Refining a minibinder against cytosine deaminase

The target, cytosine deaminase from Rhodobacterales: MKKLFTCLGALSCLAAPAFADLKQCQSLYSAAPRQLGGLSLTDSNNYEKDRRGAGYALQFGKIGKSWATLFFYDQRRRKIREPHVIKEATQAGTDVMRQRLLSFAQMEDGTKIDQERPVNIKETGDFPSVIQVEYEIFFEPQGALVTNDFLTVGVVNNCYVKLRFSSNGNRKSSIRKFDAIKQQMREAFQ

The starting binder, a minibinder of 66 residues: MTKEQFDEIQKLIDEVFDKKGTASLEDANAVYKKIKDYHDSLRKNKDLTEEERTQKYIEFLRELKK

A model of the two together, with the target as the first chain:
Amino acid sequence: MKKLFTCLGALSCLAAPAFADLKQCQSLYSAAPRQLGGLSLTDSNNYEKDRRGAGYALQFGKIGKSWATLFFYDQRRRKIREPHVIKEATQAGTDVMRQRLLSFAQMEDGTKIDQERPVNIKETGDFPSVIQVEYEIFFEPQGALVTNDFLTVGVVNNCYVKLRFSSNGNRKSSIRKFDAIKQQMREAFQ
Amino acid sequence: MTKEQFDEIQKLIDEVFDKKGTASLEDANAVYKKIKDYHDSLRKNKDLTEEERTQKYIEFLRELKK
Repeated sequence: MKKLFTCLGALSCLAAPAFADLKQCQSLYSAAPRQLGGLSLTDSNNYEKDRRGAGYALQFGKIGKSWATLFFYDQRRRKIREPHVIKEATQAGTDVMRQRLLSFAQMEDGTKIDQERPVNIKETGDFPSVIQVEYEIFFEPQGALVTNDFLTVGVVNNCYVKLRFSSNGNRKSSIRKFDAIKQQMREAFQ
Repeated sequence: MTKEQFDEIQKLIDEVFDKKGTASLEDANAVYKKIKDYHDSLRKNKDLTEEERTQKYIEFLRELKK
């Protein structure tokens, strides 16, 4: 009898199904790992309170070593398709490039900057579960803070999932850390 | 550089990328490299003061925006 009343209570909750799509990013945000690639959660933000479609962010680790930001957002799109993901990945990559140019403008004399090599846009995983676009941005460690930056943008359950990972250290170990984080994300959101 | 100059540089970079760098990551990277190369060349020129570098950088960004 109590299970039947619980089912009836669930039917009452289902009486407001119009918000199911609006909760996809919130659900991913709530289910996201609280440790990412060995980095502890250090902050969280709910941008939906300020603007619908702006989503949520989780921050992991500490600047000056390894740190990551994981974003979940939909921009109020009812259906996110592959061209939308490609455009969003291009914009996100461009934003990183803009941010780095501003950092260069403030750098002291004598600092040298390495070449950045955006990786080609790729799909990873099987659609519709995950579409990821990745690229790699690398600073050369010439007398300045070394930062290897990585970005992936994908879609899970009609929600953009964007990961920015930054790591001080050599490029090879940073790539291995990023690959481990991507695998953890793939397992968490399949 | 002053806060006003920095804010103008940020605005100009945004405008240049909005006009020339949004079609693809390859286009964005080409814009990025052009701006970075100017920045690096200005910093290598020991005959320029910080203010002169900043002014020339702003002028390059204004020209690229066109």

The site centers on the target's helical stretch from A89 to Q106, with the following loop and nearby strands. Binder helices 1 and 2 supply most contacts, and helix 3 reaches the loop. All structures and binding effects here are computed predictions, not laboratory measurements. Below, mutated positions are the binder's, and the residues they contact are the target's.

Trial 1. The starting binder, as current lead, receives D to Q at position 14, N to I at 29 and R to Y at 53. D14 and R53 form salt bridges with R98 and D109, while N29 grazes M97. With these in place, predicted binding is about the same. Q14 hydrogen-bonds to R98 and I29 meets M97 and V119, perhaps offsetting the lost bridges.

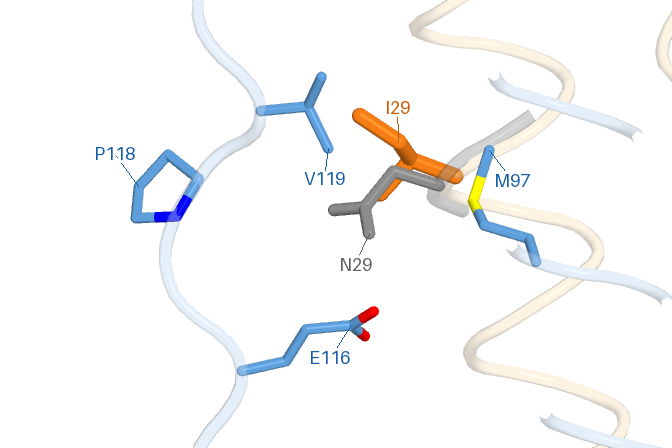
N to I at position 29 near target M97 and V119, with the old side chain gray, the new orange and target residues blue. Only one of the repeated predictions is pictured each time, with dashes for its possible hydrogen bonds; the description keeps to bonds found in a majority of the models.

Trial 2. The mutations are T to P at loop position 22 and N to A at 29 in helix 2, where the old residues skim T90 and M97. According to the model, binding increases, and both are carried into a new lead. P22 rests against T90, A29 meets V119, and binder E26 gains I121. Proline may stiffen the loop and alanine favor the helix, though their contributions cannot be separated.

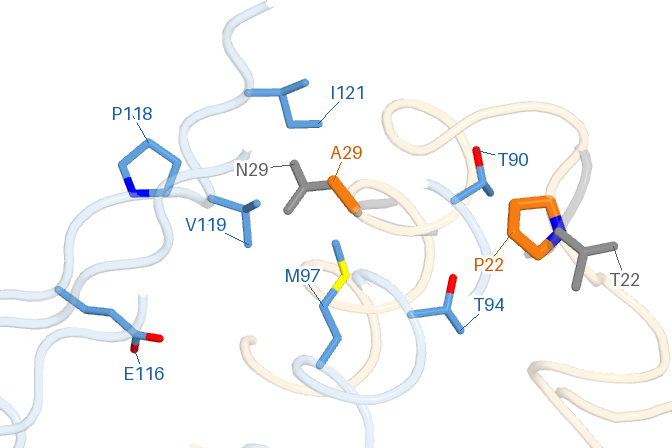
T to P at 22 and N to A at 29, with target T90, M97 and V119.

Trial 3. Helix 2 takes L to A at position 25 and Y to E at 32. L25 covers T90, G93 and I121; Y32 lies against M97, R100, L101 and V119 and hydrogen-bonds to R100. The current lead is predicted to remain by far the better binder. The pose shifts, A25 touches only I131, and E32 forms a salt bridge with R100 that apparently cannot replace the lost hydrophobic bulk.

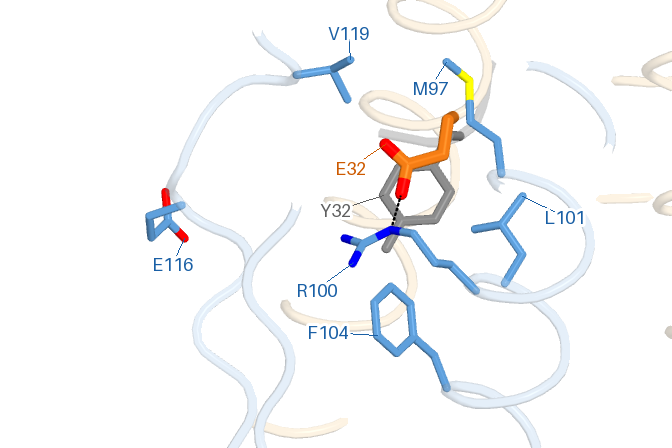
Y to E at 32, with target M97, R100 and L101.

Trial 4. Next come F to Q at position 17, D to E at 18 and A to Q at 28. F17 contacts T94, R98 and L101, D18 pairs with R98, and A28 touches M97. Bearing these mutations, the binder is predicted to bind less strongly. It docks differently, with Q17 on Q99 and E18 at target Y47, T69 and F71. Polar replacements for nonpolar contacts may undermine the original pose.

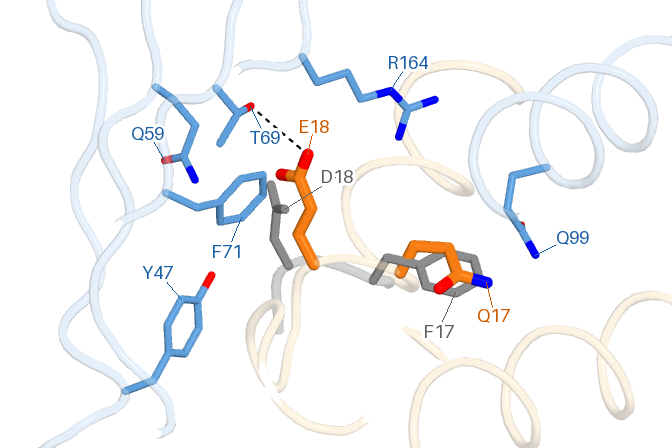
F to Q at 17 and D to E at 18 near target Y47, T69, F71 and Q99, with the old binder overlaid on the new pose.

Trial 5. This trial combines F to Y at position 17, Y to L at 32 and R to M at 43. F17 and Y32 both touch L101, while R43 hydrogen-bonds to the backbone of M107 and E108. As a result, predicted affinity falls sharply. The model finds no reliable placement, so contacts cannot identify the cause.

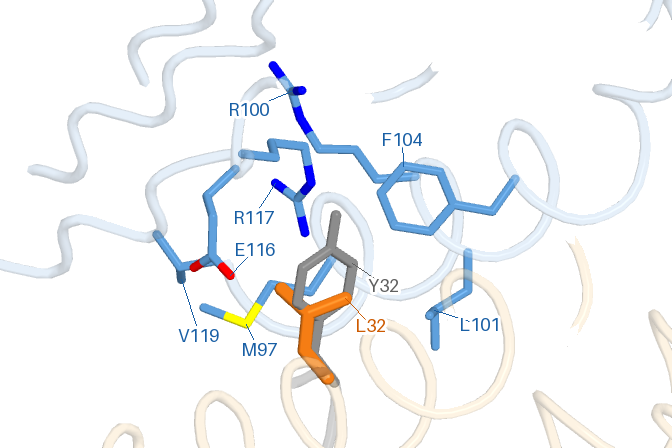
Y to L at 32, with target M97, R100 and L101.

Trial 6. The mutations are K to F at position 36, K to N at 44 and E to P at 50. K36 touches F104 and bridges to E116, K44 has no lasting contact, and E50 sits near the like-charged D109. With these in place, expected binding is roughly unchanged. F36 retains both neighbors and P50 touches D109. Binder H39 loses its hydrogen bond to F104, suggesting that this bond and the bridge are dispensable or compensated.

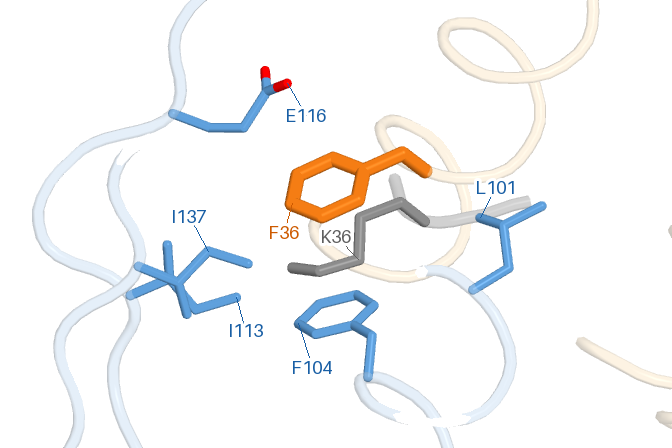
K to F at 36, with target F104 and E116.

Trial 7. The lead receives D to E at position 14, Y to M at 32 and I to W at 35. D14 brushes R98, while Y32 and I35 share L101. According to the model, binding decreases greatly. In a different pose, M32 moves to G93, T94, I121 and Y135, and W35 to T94 and M97. The reshaped side chains probably no longer fit together around L101.

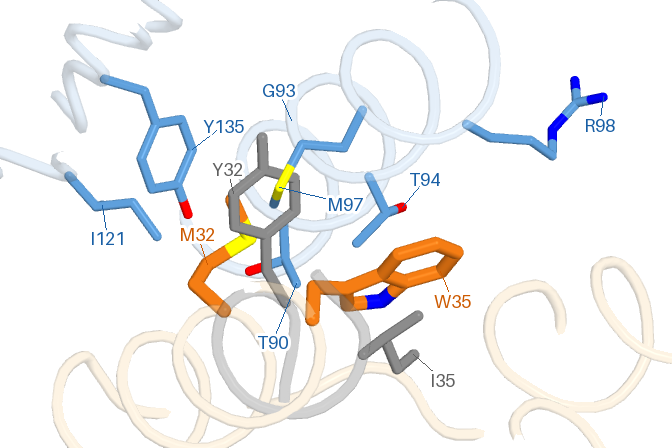
Y to M at 32 and I to W at 35 near target T94, M97 and I121, with the old binder overlaid on the new pose.

Trial 8. The mutations are L to N at position 25, which covers T90, G93 and I121, and I to A at 35, which touches L101. The current lead is predicted to outperform this variant by a wide margin. N25 meets I121 and Y135 but leaves T90 and G93, while A35 still reaches L101. Both changes reduce hydrophobic surface, a likely cost.

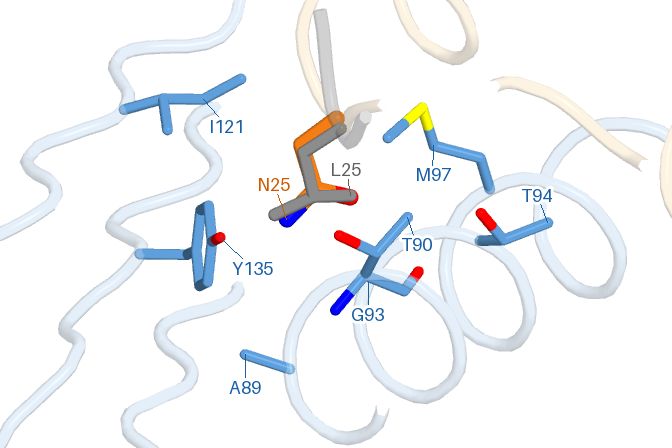
L to N at 25, with target T90, G93, I121 and Y135.

Trial 9. This trial pairs P to S at position 22 with A to E at 28, whose residues rest on T90 and M97 respectively. So altered, the binder is predicted to bind much less strongly. S22 loses steady contact, E28 merely skims T90, T94 and M97, and binder A29 leaves V119. A charged side chain may be hard to accommodate so close to the target helix.

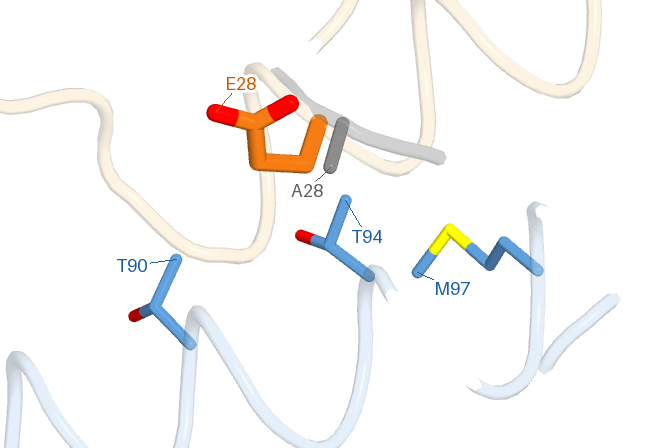
A to E at 28, with target T90, T94 and M97.

Trial 10. The mutations are F to L at position 6, against L102 and Q106, and L to V at 25, against T90, G93 and I121. As a result, computed affinity decreases. L6 keeps both partners, but V25 retains only T90, suggesting that valine is too short for this patch.

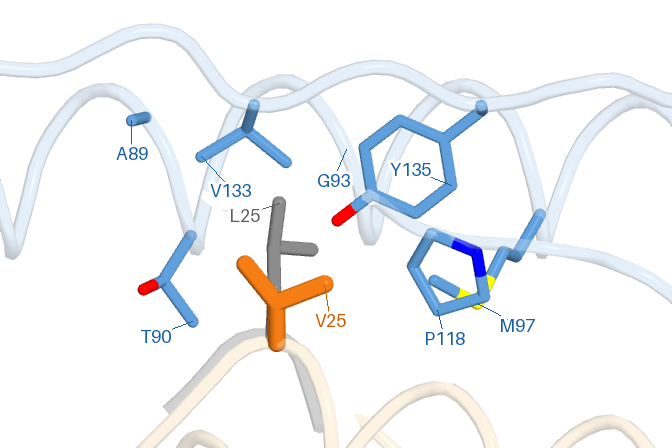
L to V at 25, with target T90, G93 and V133.

Trial 11. Next are Q to N at position 10, which touches L102, and R to Y at 53, which pairs with D109. With both in place, the modelled binder binds about as well as before. N10 keeps L102, while Y53 only brushes F104 and A105. As in trial 1, the D109 salt bridge appears expendable.

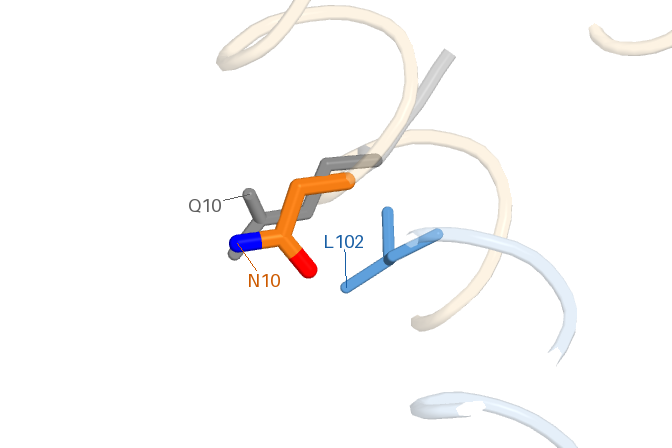
Q to N at 10, with target L102.

Trial 12. The lead takes F to L at positions 6 and 17, and Y to H at 32. These residues contact L102 and Q106, T94, R98 and L101, and the patch around M97, respectively. According to the model, binding drops steeply. The pose shifts, leaving L6 only Q106 and L17 only R98. H32 hydrogen-bonds to E116 but loses R100 and V119, so three smaller side chains probably leave the interface underfilled.

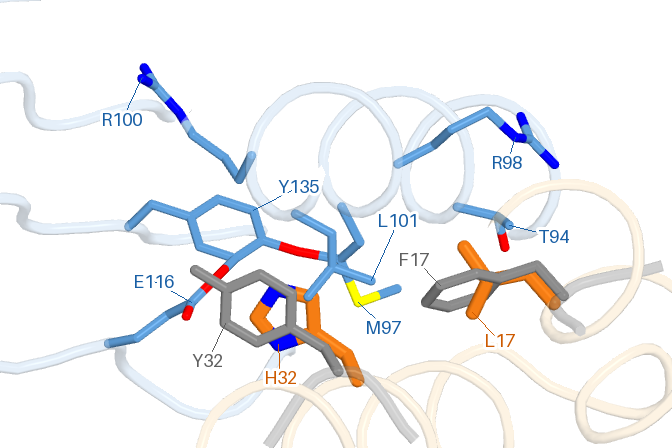
Y to H at 32 and F to L at 17, with target M97, R98, L101 and E116.

Trial 13. The mutations are S to L at position 24, L to S at 25 and E to Y at 26. S24 grazes T90, L25 covers T90, G93 and I121, and E26 touches I121. The current lead is predicted to stay far ahead. No trustworthy pose emerges, though losing leucine at 25 fits the earlier declines.

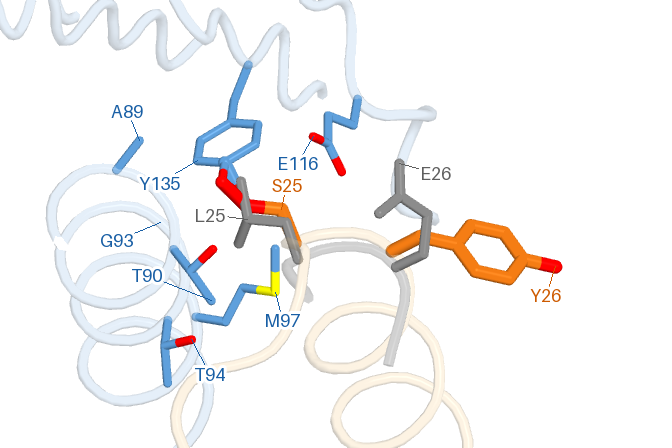
L to S at 25 and E to Y at 26, with target T90 and G93.

Trial 14. This trial pairs F to I at position 17, against T94, R98 and L101, with E to I at 50, near D109. Bearing these, the binder is expected to bind far less strongly. I50 touches D109, while I17 keeps only R98. Isoleucine, branched near the backbone, may be unable to span the patch that phenylalanine covers.

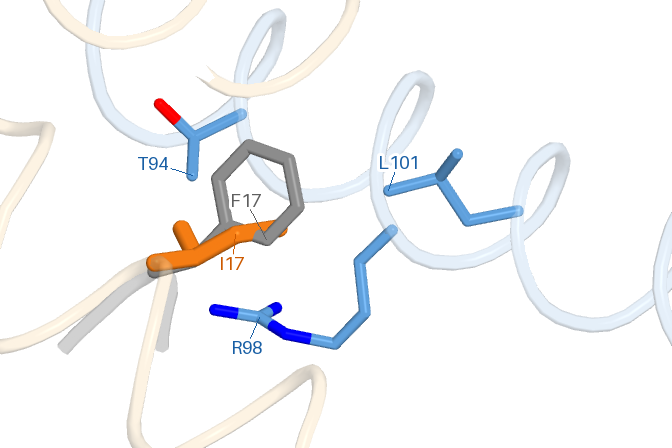
F to I at 17, with target T94, R98 and L101.

Trial 15. The mutations are D to E at position 14, F to L at 17 and P to A at 22. D14 grazes R98, F17 contacts T94, R98 and L101, and P22 meets T90. Predicted affinity roughly holds. L17 keeps T94 and R98, A22 skims T90, E14 settles against R98, and binder D40 gains I113. Leucine thus seems tolerable at 17, pointing suspicion in trial 12 toward the other mutations.

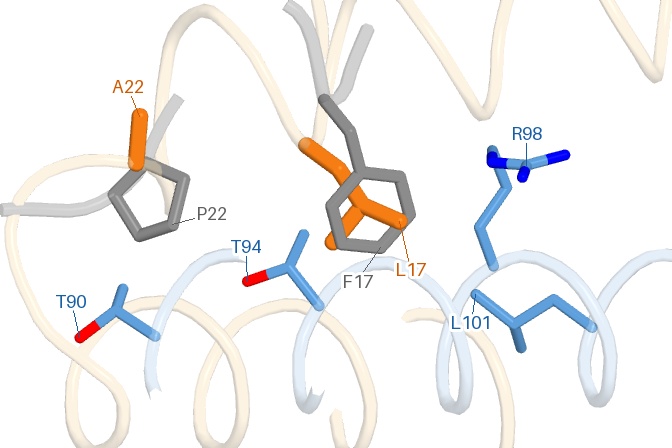
F to L at 17 and P to A at 22, with target T90, T94 and R98.

Trial 16. The lead receives Q to E at position 10, A to G at 23 and E to R at 26. Q10 touches L102, E26 touches I121, and the loop residue A23 has no stable partner. With these in place, predicted binding improves, and all three carry forward. E10 and R26 keep the same partners and G23 gains none, so contacts do not explain the gain.

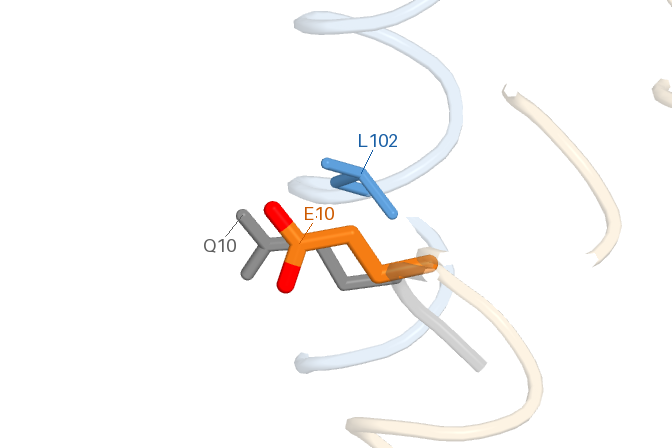
Q to E at 10, with target L102.

Trial 17. The mutations are S to V at position 24, Y to F at 32 and R to M at 53. S24 skims T90, Y32 now hydrogen-bonds to both R100 and E116, and R53 pairs with D109. According to the model, binding decreases greatly. V24 still skims T90, M53 loses contact, and F32 meets M97, L101, F104 and F139 without hydrogen bonding. Since losing R53 was tolerated earlier, the missing tyrosine hydroxyl is the likelier cause.

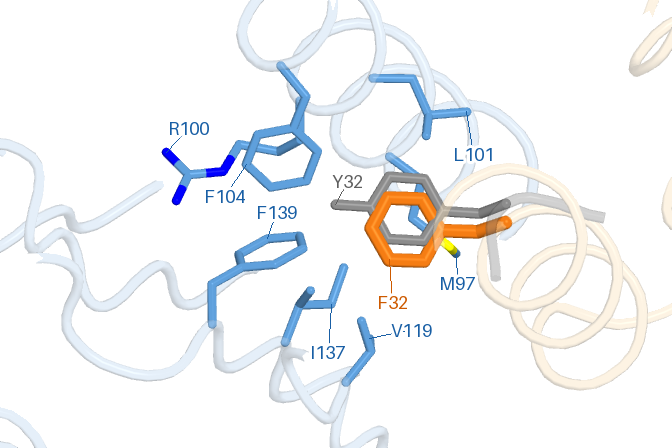
Y to F at 32, with target M97, L101, F104 and F139.

Trial 18. The mutations are Y to R at position 32, which bonds to R100 and E116, and R to Y at 43, which bonds to the backbone of M107, E108 and T111. The current lead is predicted to remain much the stronger binder. The model cannot place the variant reliably; arginine beside target R100 could be repulsive, but neither mutation is isolated.

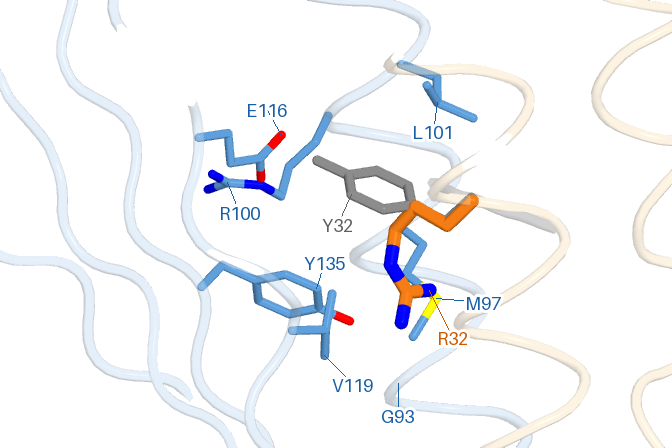
Y to R at 32 near target R100 and E116, with the variant overlaid on the earlier pose.

The best design comes from trial 16 and carries E10, P22, G23, R26 and A29. Its interface is modelled with confidence, and its predicted binding is far better than the start's.

Its sequence: MTKEQFDEIEKLIDEVFDKKGPGSLRDAAAVYKKIKDYHDSLRKNKDLTEEERTQKYIEFLRELKK

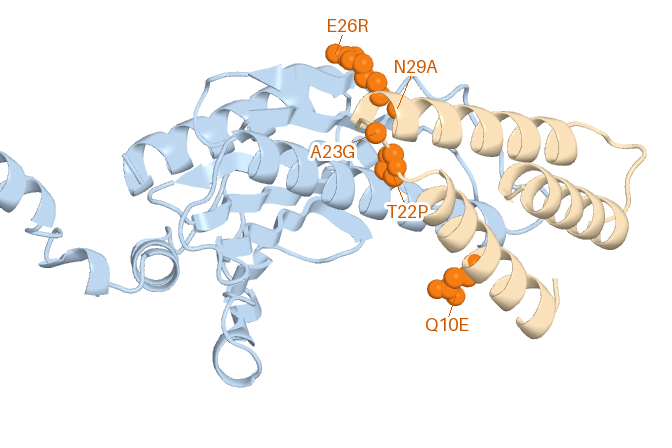
The final complex, with the target pale blue, the binder pale orange and changed side chains as orange spheres.

The predictions favor hydrophobic cover along the target helix, edged by hydrogen bonds. At binder position 32 they favor tyrosine, with its ring against M97 and L101 and its hydroxyl toward R100 and E116. At 25 they favor leucine over smaller or polar residues, and at 17 phenylalanine or leucine against T94 and R98. Every variant lacking Y32 or L25 fares worse, although always with other mutations present.

Around this core, the model favors proline or alanine at 22, alanine at 28, and keeping I35 on L101 and R43 at the target's loop backbone, with less certain evidence for each. Positions 14, 36 and 53 appear more forgiving. The changes to avoid are long polar side chains at 28 and any trade of core hydrophobic contact for an extra salt bridge.